Designing a minibinder for peptidyl-tRNA hydrolase

A tryptophan on a helix near the N-terminus of peptidyl-tRNA hydrolase marks our target site. Small and branched hydrophobic residues sit beside it, with charged side chains farther out.

Target sequence: MGISDWIKKVASAQVKQAIIVRTDLELGKGKLAGQVAHASVAGYRKVLSHFPDVARKWEEEGEKKVVLKISGEKAMLTLFEQAKDAGIPASLIHDAGLTQITPGTATCFSMGPWKEEEIDKLTSELKLL

Starting minibinder, 89 residues: SEQDFEDLAPIAEEIFGLLENRGDELSFEEMVNALLGAIDKYIKDKRLAKELKDVAKQQYEYYKDDDRLSLAQKIPRVLEPMIFHVAQQ

Here is the predicted structure of the unmutated complex.
């Protein structure tokens, strides 16, 4: 791919935020929604702080989000480390206030907002919540 | 503008060329300094040049202490936000 073609591909790239939630914890709908909201805000703040042009593109394009499910802490943390190894801004959420699970339990994490193509490479096998 | 996109091409060509030819001997800081020079060389609009250099410096600050990514992985991370910046003008 030539440099000019690469520039055009990047300029037209879609940006989204992926939020990965643990379904094995069986959180109630309200608690799950709150954790997802937390992950979204934390992810946005990180990207805005370090990559404001990426954050602006996401905002201007409608703040596309996908919420994906994963089962098990080990699987979720492995994916979180893969996002970090790929250089994708990622934010891990713990909830010390859950009375039904151990305090400090990792419940979900966000990737991005970031280029959709890079997020898809890590999440293509996951299903929507 | 379309001319601003066209001016990004020689910048990217110079930086990817430097990475290919001397990437095993240059630090991330040295590569970003070369990028700042290339921006000044090819972007005639001084306001845009300053804006793009600020974008590049911000990506440098984020990745400078990262020891997971190679230099070859960091360079596109610096260049791509510059492209987004121009696209939003």
């Amino acid at each position: 791919m030539g440099i000019s073609d690469w520039i055009k591909k990047v300029a037209s790239a879609q940006v989204k935020q992926a939020i990965i939630v643990r379904t094995d914890l069986e959180l109630g709908k309200g608690k799950l929604a709150g954790q997802v909201a937390h992950a979204s805000v934390a992810g946005y703040r990180k990207v805005l702080s370090h990559f404001p042009d990426v954050a602006r593109k996401w905002e201007e394009e409608g703040e596309k989000k996908v919420v994906l499910k994963i089962s098990g802490e080990k699987a979720m943390l492995t994916l979180f480390e893969q996002a970090k190894d790929a250089g994708i801004p990622a934010s891990l959420i713990h909830d010390a206030g859950l009375t039904q699970i151990t305090p400090g339990t990792a419940t979900c994490f966000s990737m991005g907002p970031w280029k959709e193509e890079e997020i898809d490479k890590l999440t293509s096998e996951l299903k929507l919540l | 503008s379309e001319q601003d996109f066209e001016d990004l091409a020689p910048i990217a060509e110079e930086i990817f060329g430097l990475l290919e030819n001397r990437g095993d001997e240059l630090s991330f800081e040295e590569m970003v300094n070369a990028l700042l020079g290339a921006i000044d060389k090819y972007i005639k609009d001084k306001r845009l040049a300053k804006e793009l250099k600020d974008v590049a410096k911000q990506q440098y600050e984020y990745y400078k202490d990262d020891d997971r990514l190679s230099l070859a992985q960091k360079i596109p991370r610096v260049l791509e936000p510059m492209i987004f910046h121009v696209a939003q003008q």

None of these binders has been made or tested; their structures and binding effects are all computed. Each variant modifies the baseline, the best design so far. Substituted residues always belong to the binder, and their contact partners to the target.

Would you expect Tyr62Leu/Glu80Gly to help this binder engage the target? Tyr62 in helix 3 rests against the target's His50 and Phe51. Glu80 in helix 4 touches Trp6 and Val10 and pairs with Lys115.

Prediction: No, it should greatly hinder engagement. Leu62 keeps both partners, but Gly80 loses the salt bridge and most of the packing. Glycine may also destabilize the helix.

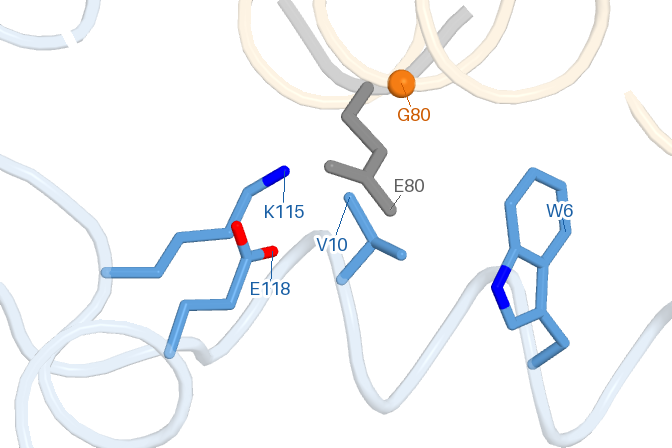
Glu80Gly, with the old side chain gray, the new residue orange, and target Trp6, Val10, Lys115 and Glu118 blue. The close-ups each come from a single predicted structure, whose polar contacts are dashed; some don't hold up in repeat predictions, and the text doesn't count them.

Is Gln58Asn/Arg77Glu harmful or helpful to the complex? Gln58 in helix 3 hydrogen-bonds to the Ser49 backbone and touches His50 and Pro52. Arg77 in helix 4 bonds to the Ala86 backbone, lies against Trp114 and pairs with Glu118.

Prediction: Harmful. Asn58 bonds to the His50 backbone instead, while Glu77 merely grazes Trp114. A negative charge probably fits poorly near Glu118.

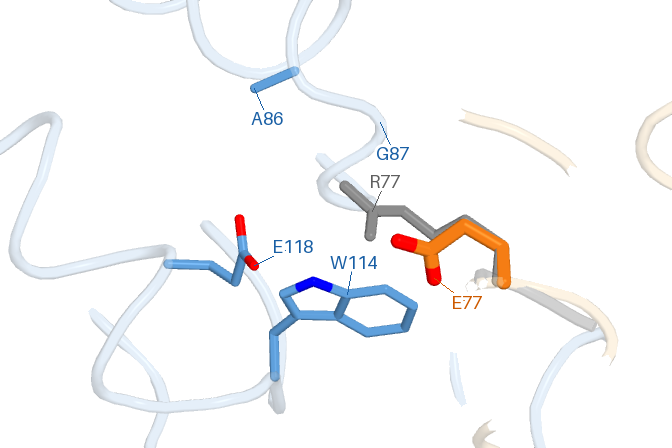
Arg77Glu beside target Ala86, Trp114 and Glu118.

Would His85Arg/Gln88Ala be a gain or a loss for binding? Both original residues, in helix 4, hydrogen-bond to the target's Asp53, and Gln88 also touches Arg56 and Lys57.

Prediction: A gain, and this becomes the baseline. Arg85 forms a salt bridge with Asp53, while Ala88 has no lasting contact. The charge pair plausibly outweighs what glutamine supplied.

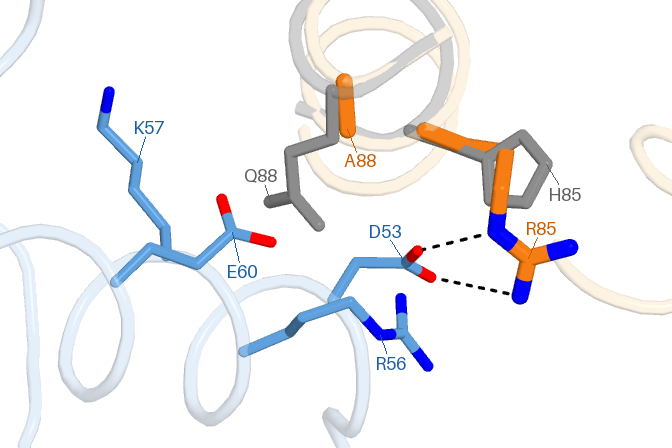
His85Arg/Gln88Ala beside target Asp53, Arg56 and Lys57.

Does Arg68Ser/Arg77Val compromise binding? Arg68, in a loop, forms salt bridges with the target's Glu81 and Asp85, while Arg77 engages Ala86, Trp114 and Glu118.

Prediction: Yes, severely. Ser68 only rests against Asp85, and Val77 loses contact. These short, neutral side chains give up the salt bridges to an acidic surface, a likely cause.

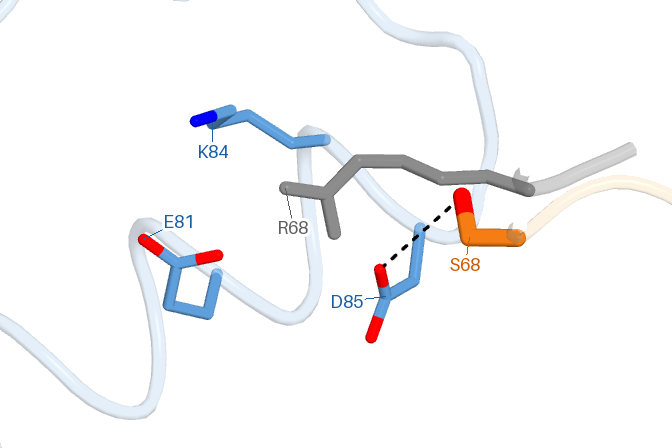
Arg68Ser beside target Glu81, Lys84 and Asp85.

Would you expect Ala9Ser/Glu13Asp to help engagement? In helix 1, Ala9 sits just within reach of the target's Ile3, Ser4 and Ile7, and Glu13 leans on Ile3.

Prediction: No, engagement seems unaffected, and the baseline stays. Ser9 makes the same faint contacts, and the shorter Asp13 only brushes Ile3, suggesting that the glutamate's packing matters little.

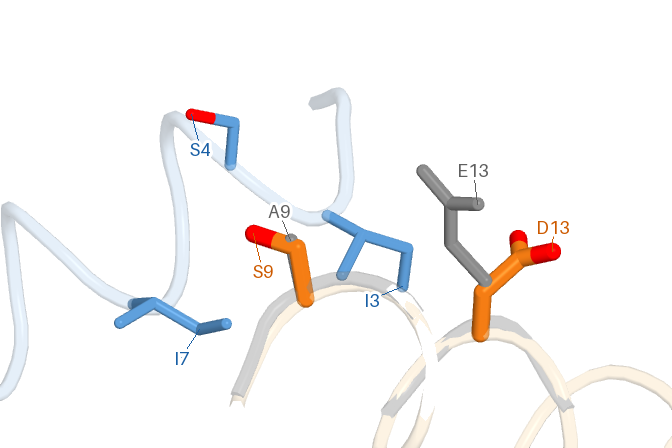
Ala9Ser/Glu13Asp beside target Ile3, Ser4 and Ile7.

Is Ile75Val/Arg85His harmful or helpful? Ile75 in helix 4 has no stable target partner, whereas Arg85 pairs with Asp53.

Prediction: Harmful. Val75 also stays off the target, and His85 offers a hydrogen bond in place of the salt bridge. Histidine is mostly uncharged, so this supports a role for positive charge here.

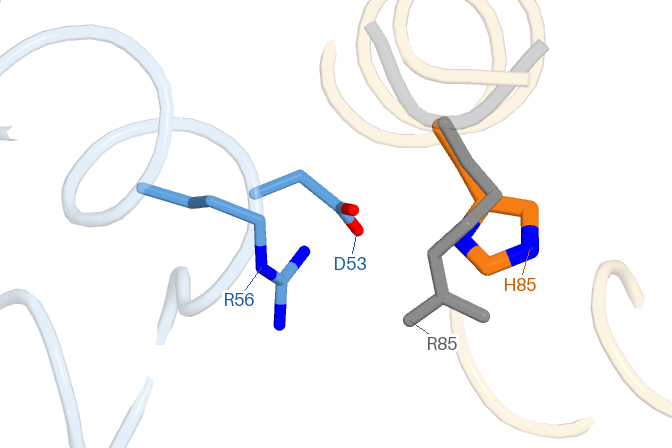
Arg85His beside target Asp53 and Arg56.

Would Gln58Pro/Phe84Ser be a gain or a loss? Gln58 bonds to the Ser49 backbone, and Phe84 in helix 4 nestles among the target's Val10, Asp53, Val54, Lys57 and Lys115.

Prediction: A large loss. Ser84 is too small to fill the ring's place. Pro58 gives up the hydrogen bond and may distort helix 3, so either substitution could be responsible.

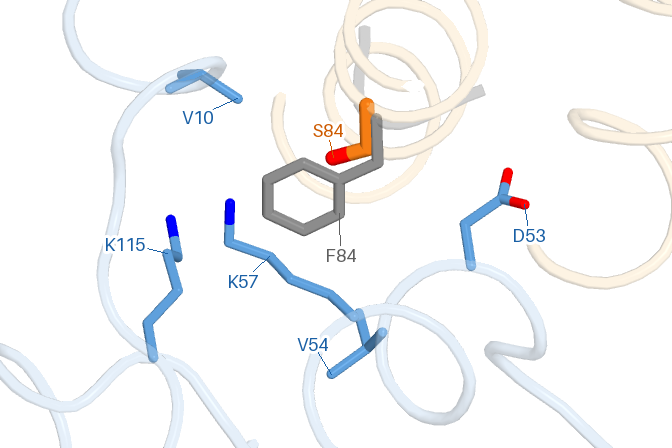
Phe84Ser beside target Val10, Val54, Lys57 and Lys115.

Can you tell whether Ile83Phe/Arg85Asn compromises binding? Ile83 in helix 4 fits against the target's Trp6, Ile7, Val10 and Ala11, and Arg85 pairs with Asp53.

Prediction: Binding is compromised. Phe83 retains only Trp6 and Ile7, and Asn85 loses the salt bridge. Helix 1 contacts also shift, hinting that the bulky ring disturbs the fit.

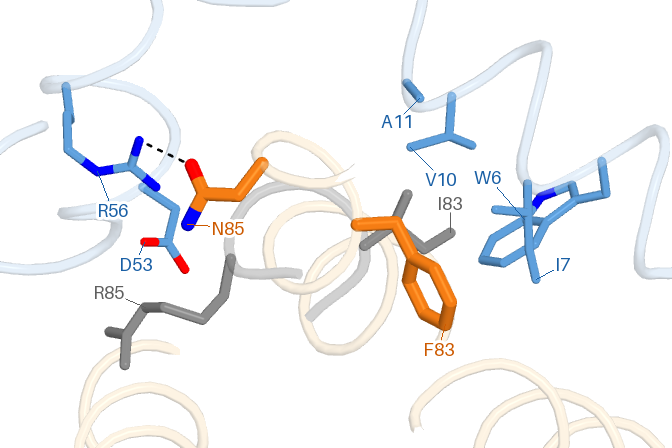
Ile83Phe/Arg85Asn beside target Trp6, Ile7, Val10, Ala11 and Asp53.

Should Ala12Ser/Ile83Thr help the binder engage? Ala12 in helix 1 skims the target's Ile3 and Ile7, while Ile83 covers the hydrophobic patch around Trp6.

Prediction: No, it should hinder engagement badly. Ser12 remains peripheral, and Thr83 keeps Ile7, Val10 and Ala11 but loses Trp6. Both bring hydroxyl groups to a nonpolar surface, where shedding water is probably costly.

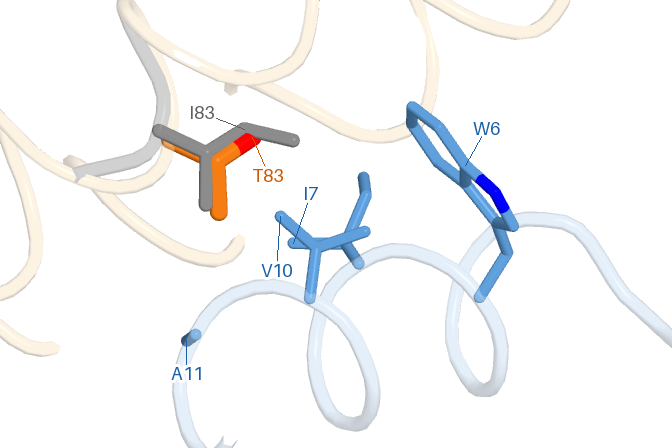
Ile83Thr beside target Trp6, Ile7, Val10 and Ala11.

Is Ala9Val/Pro76Tyr harmful or helpful? Ala9 scarcely reaches the target's Ile3, Ser4 and Ile7, and Pro76 in helix 4 just grazes Trp6.

Prediction: Neither; it is roughly neutral and is not kept. Val9 now meets Ser4 and Tyr76 meets Trp6, while the binder's Phe84 loses Asp53. Added contact need not bring an advantage.

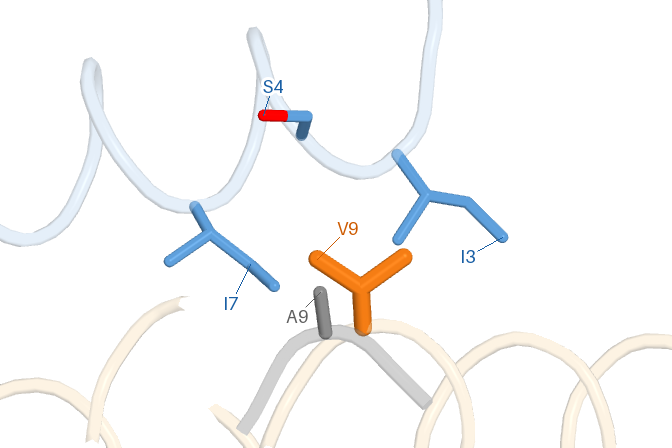
Ala9Val beside target Ile3, Ser4 and Ile7.

Would Tyr62Pro/Arg77Lys be a gain or a loss? Tyr62 lies against the target's His50 and Phe51, and Arg77 contacts Ala86, Trp114 and Glu118.

Prediction: A loss. Lys77 preserves the Glu118 salt bridge but neither the backbone bond nor the tryptophan contact, so charge alone may be insufficient. However, Pro62 also loses His50 and could strain its helix.

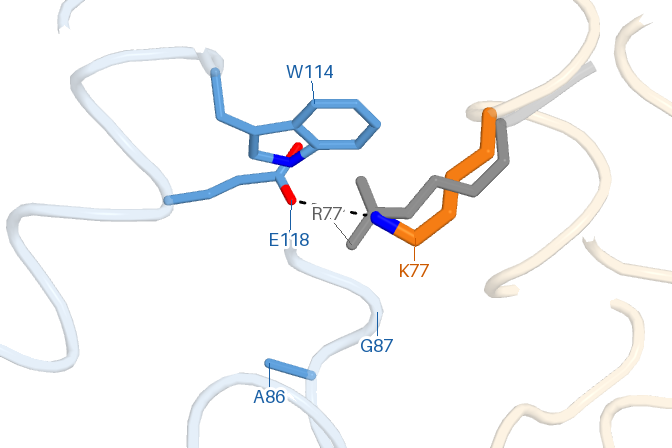
Arg77Lys beside target Ala86, Trp114 and Glu118.

Does Tyr62Leu/Arg85Asn compromise binding? It replaces the ring facing the target's His50 and Phe51 and the charge facing Asp53.

Prediction: Yes, greatly. Asn85 hardly reaches Asp53, and the missing salt bridge probably contributes. Leu62 retains both neighbors, so the contacts do not fully explain the size of the drop.

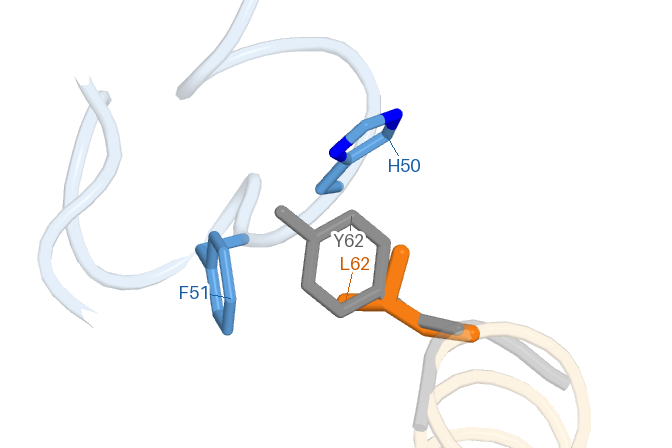
Tyr62Leu beside target His50 and Phe51.

Would you expect Leu69Tyr/Pro81Arg to help engagement? Leu69, in a loop, touches the target's Gly87, and Pro81 in helix 4 brushes Asp53.

Prediction: No, engagement seems unchanged, so the baseline stands. Tyr69 adds a hydrogen bond to the Lys84 backbone, and Arg81 meets Phe51 and Pro52 and pairs with Asp53. Packing lost by the binder's Phe5 and Phe84 may offset these additions.

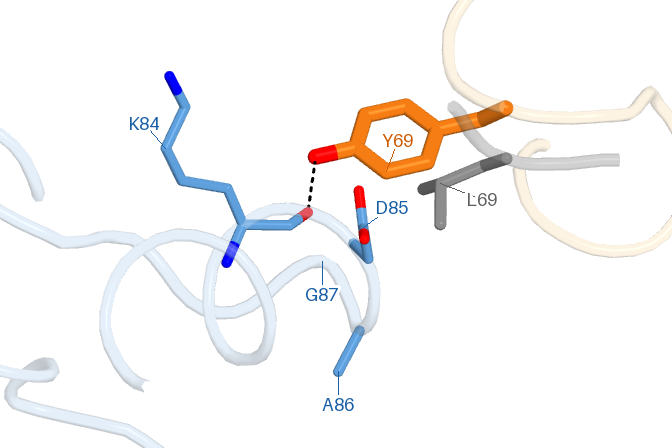
Leu69Tyr beside target Lys84 and Gly87.

Is Arg85Trp/Ala87Pro harmful or helpful? Arg85 pairs with the target's Asp53, and Ala87, near the end of helix 4, lightly touches Ala11.

Prediction: Very harmful. Trp85 lies against Pro52 and Asp53 but cannot form a salt bridge. Pro87 makes no lasting contact and may disrupt the helix end.

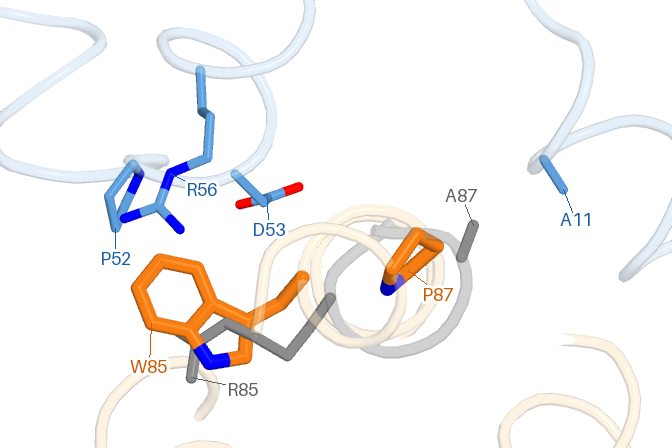
Arg85Trp/Ala87Pro beside target Ala11, Pro52 and Asp53.

Would Arg77Tyr/Glu80Ile be a gain or a loss? Arg77 and Glu80 pair with the target's Glu118 and Lys115, respectively, and each also touches a tryptophan.

Prediction: Neither one, and the baseline stays. Both salt bridges disappear, yet Tyr77 keeps the Ala86 backbone bond and Trp114 contact, and Ile80 covers Trp6, Val10 and Lys115. Well-fitting neutral side chains can apparently stand in for these charges.

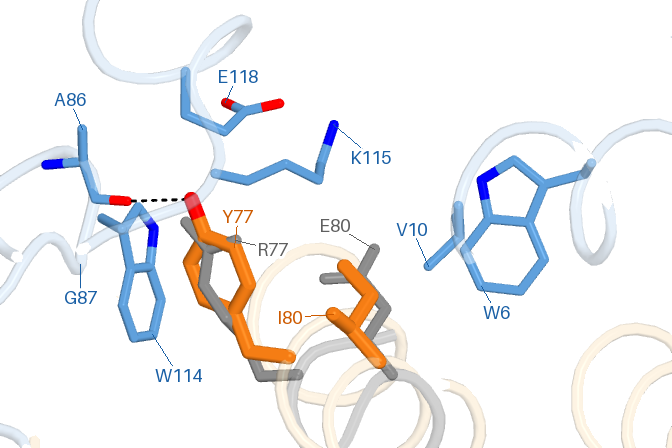
Arg77Tyr/Glu80Ile beside target Trp6, Val10, Ala86, Trp114 and Lys115.

Does Ala9Leu/Pro81Ala compromise binding? Ala9 has only glancing contact with the target's Ile3, Ser4 and Ile7, as does Pro81 with Asp53.

Prediction: It doesn't; it strengthens it greatly, making this the baseline. Leu9 settles against Ile3, Ser4 and Ile7, plausibly burying hydrophobic surface that serine and valine cannot cover. Ala81 adds no contact but may steady helix 4, so the credit cannot be assigned to either alone.

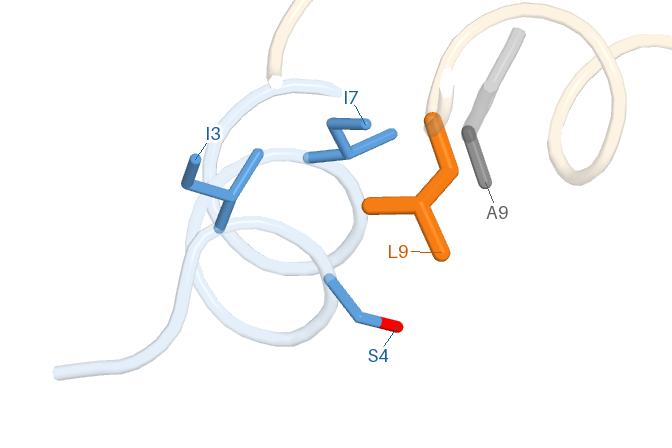
Ala9Leu beside target Ile3, Ser4 and Ile7.

The best design overall carries Ala9Leu/Pro81Ala/His85Arg/Gln88Ala and is predicted to bind far better than the starting one, with a confidently modelled interface.

Final sequence: SEQDFEDLLPIAEEIFGLLENRGDELSFEEMVNALLGAIDKYIKDKRLAKELKDVAKQQYEYYKDDDRLSLAQKIPRVLEAMIFRVAAQ

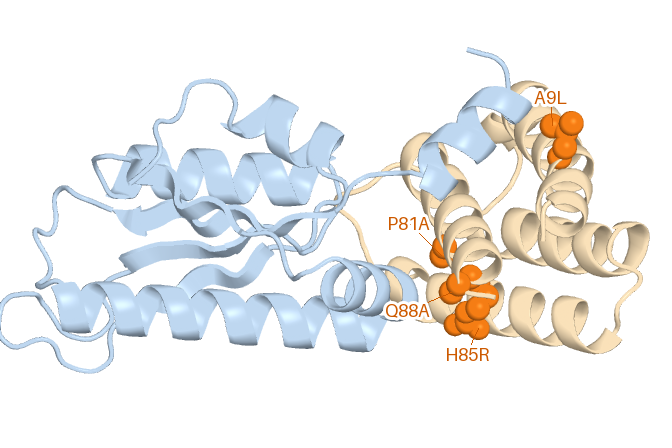
The final complex, with the target pale blue, the binder pale orange, and side chains that differ from the start as orange spheres.

What does this target want from a binder? Because the substitutions come in pairs, individual preferences are inferred. The predictions favor hydrophobic cover for the target helix bearing Trp6, with leucine at binder position 9, isoleucine at 83 and phenylalanine at 84. Around that core, they favor arginine at 85 facing the target's Asp53, arginine at 68 facing Glu81 and Asp85, and tyrosine at 62 against His50 and Phe51.

Binder position 77 appears to need a side chain that reaches both the Ala86 backbone and Trp114, and position 80 enough bulk to cover Trp6 and Val10. Arginine with glutamate serves, as does tyrosine with isoleucine. The predictions disfavor shrinking these anchors, placing a polar or oversized residue at 83, removing the charge at 85, and introducing glycine or proline into the interface helices.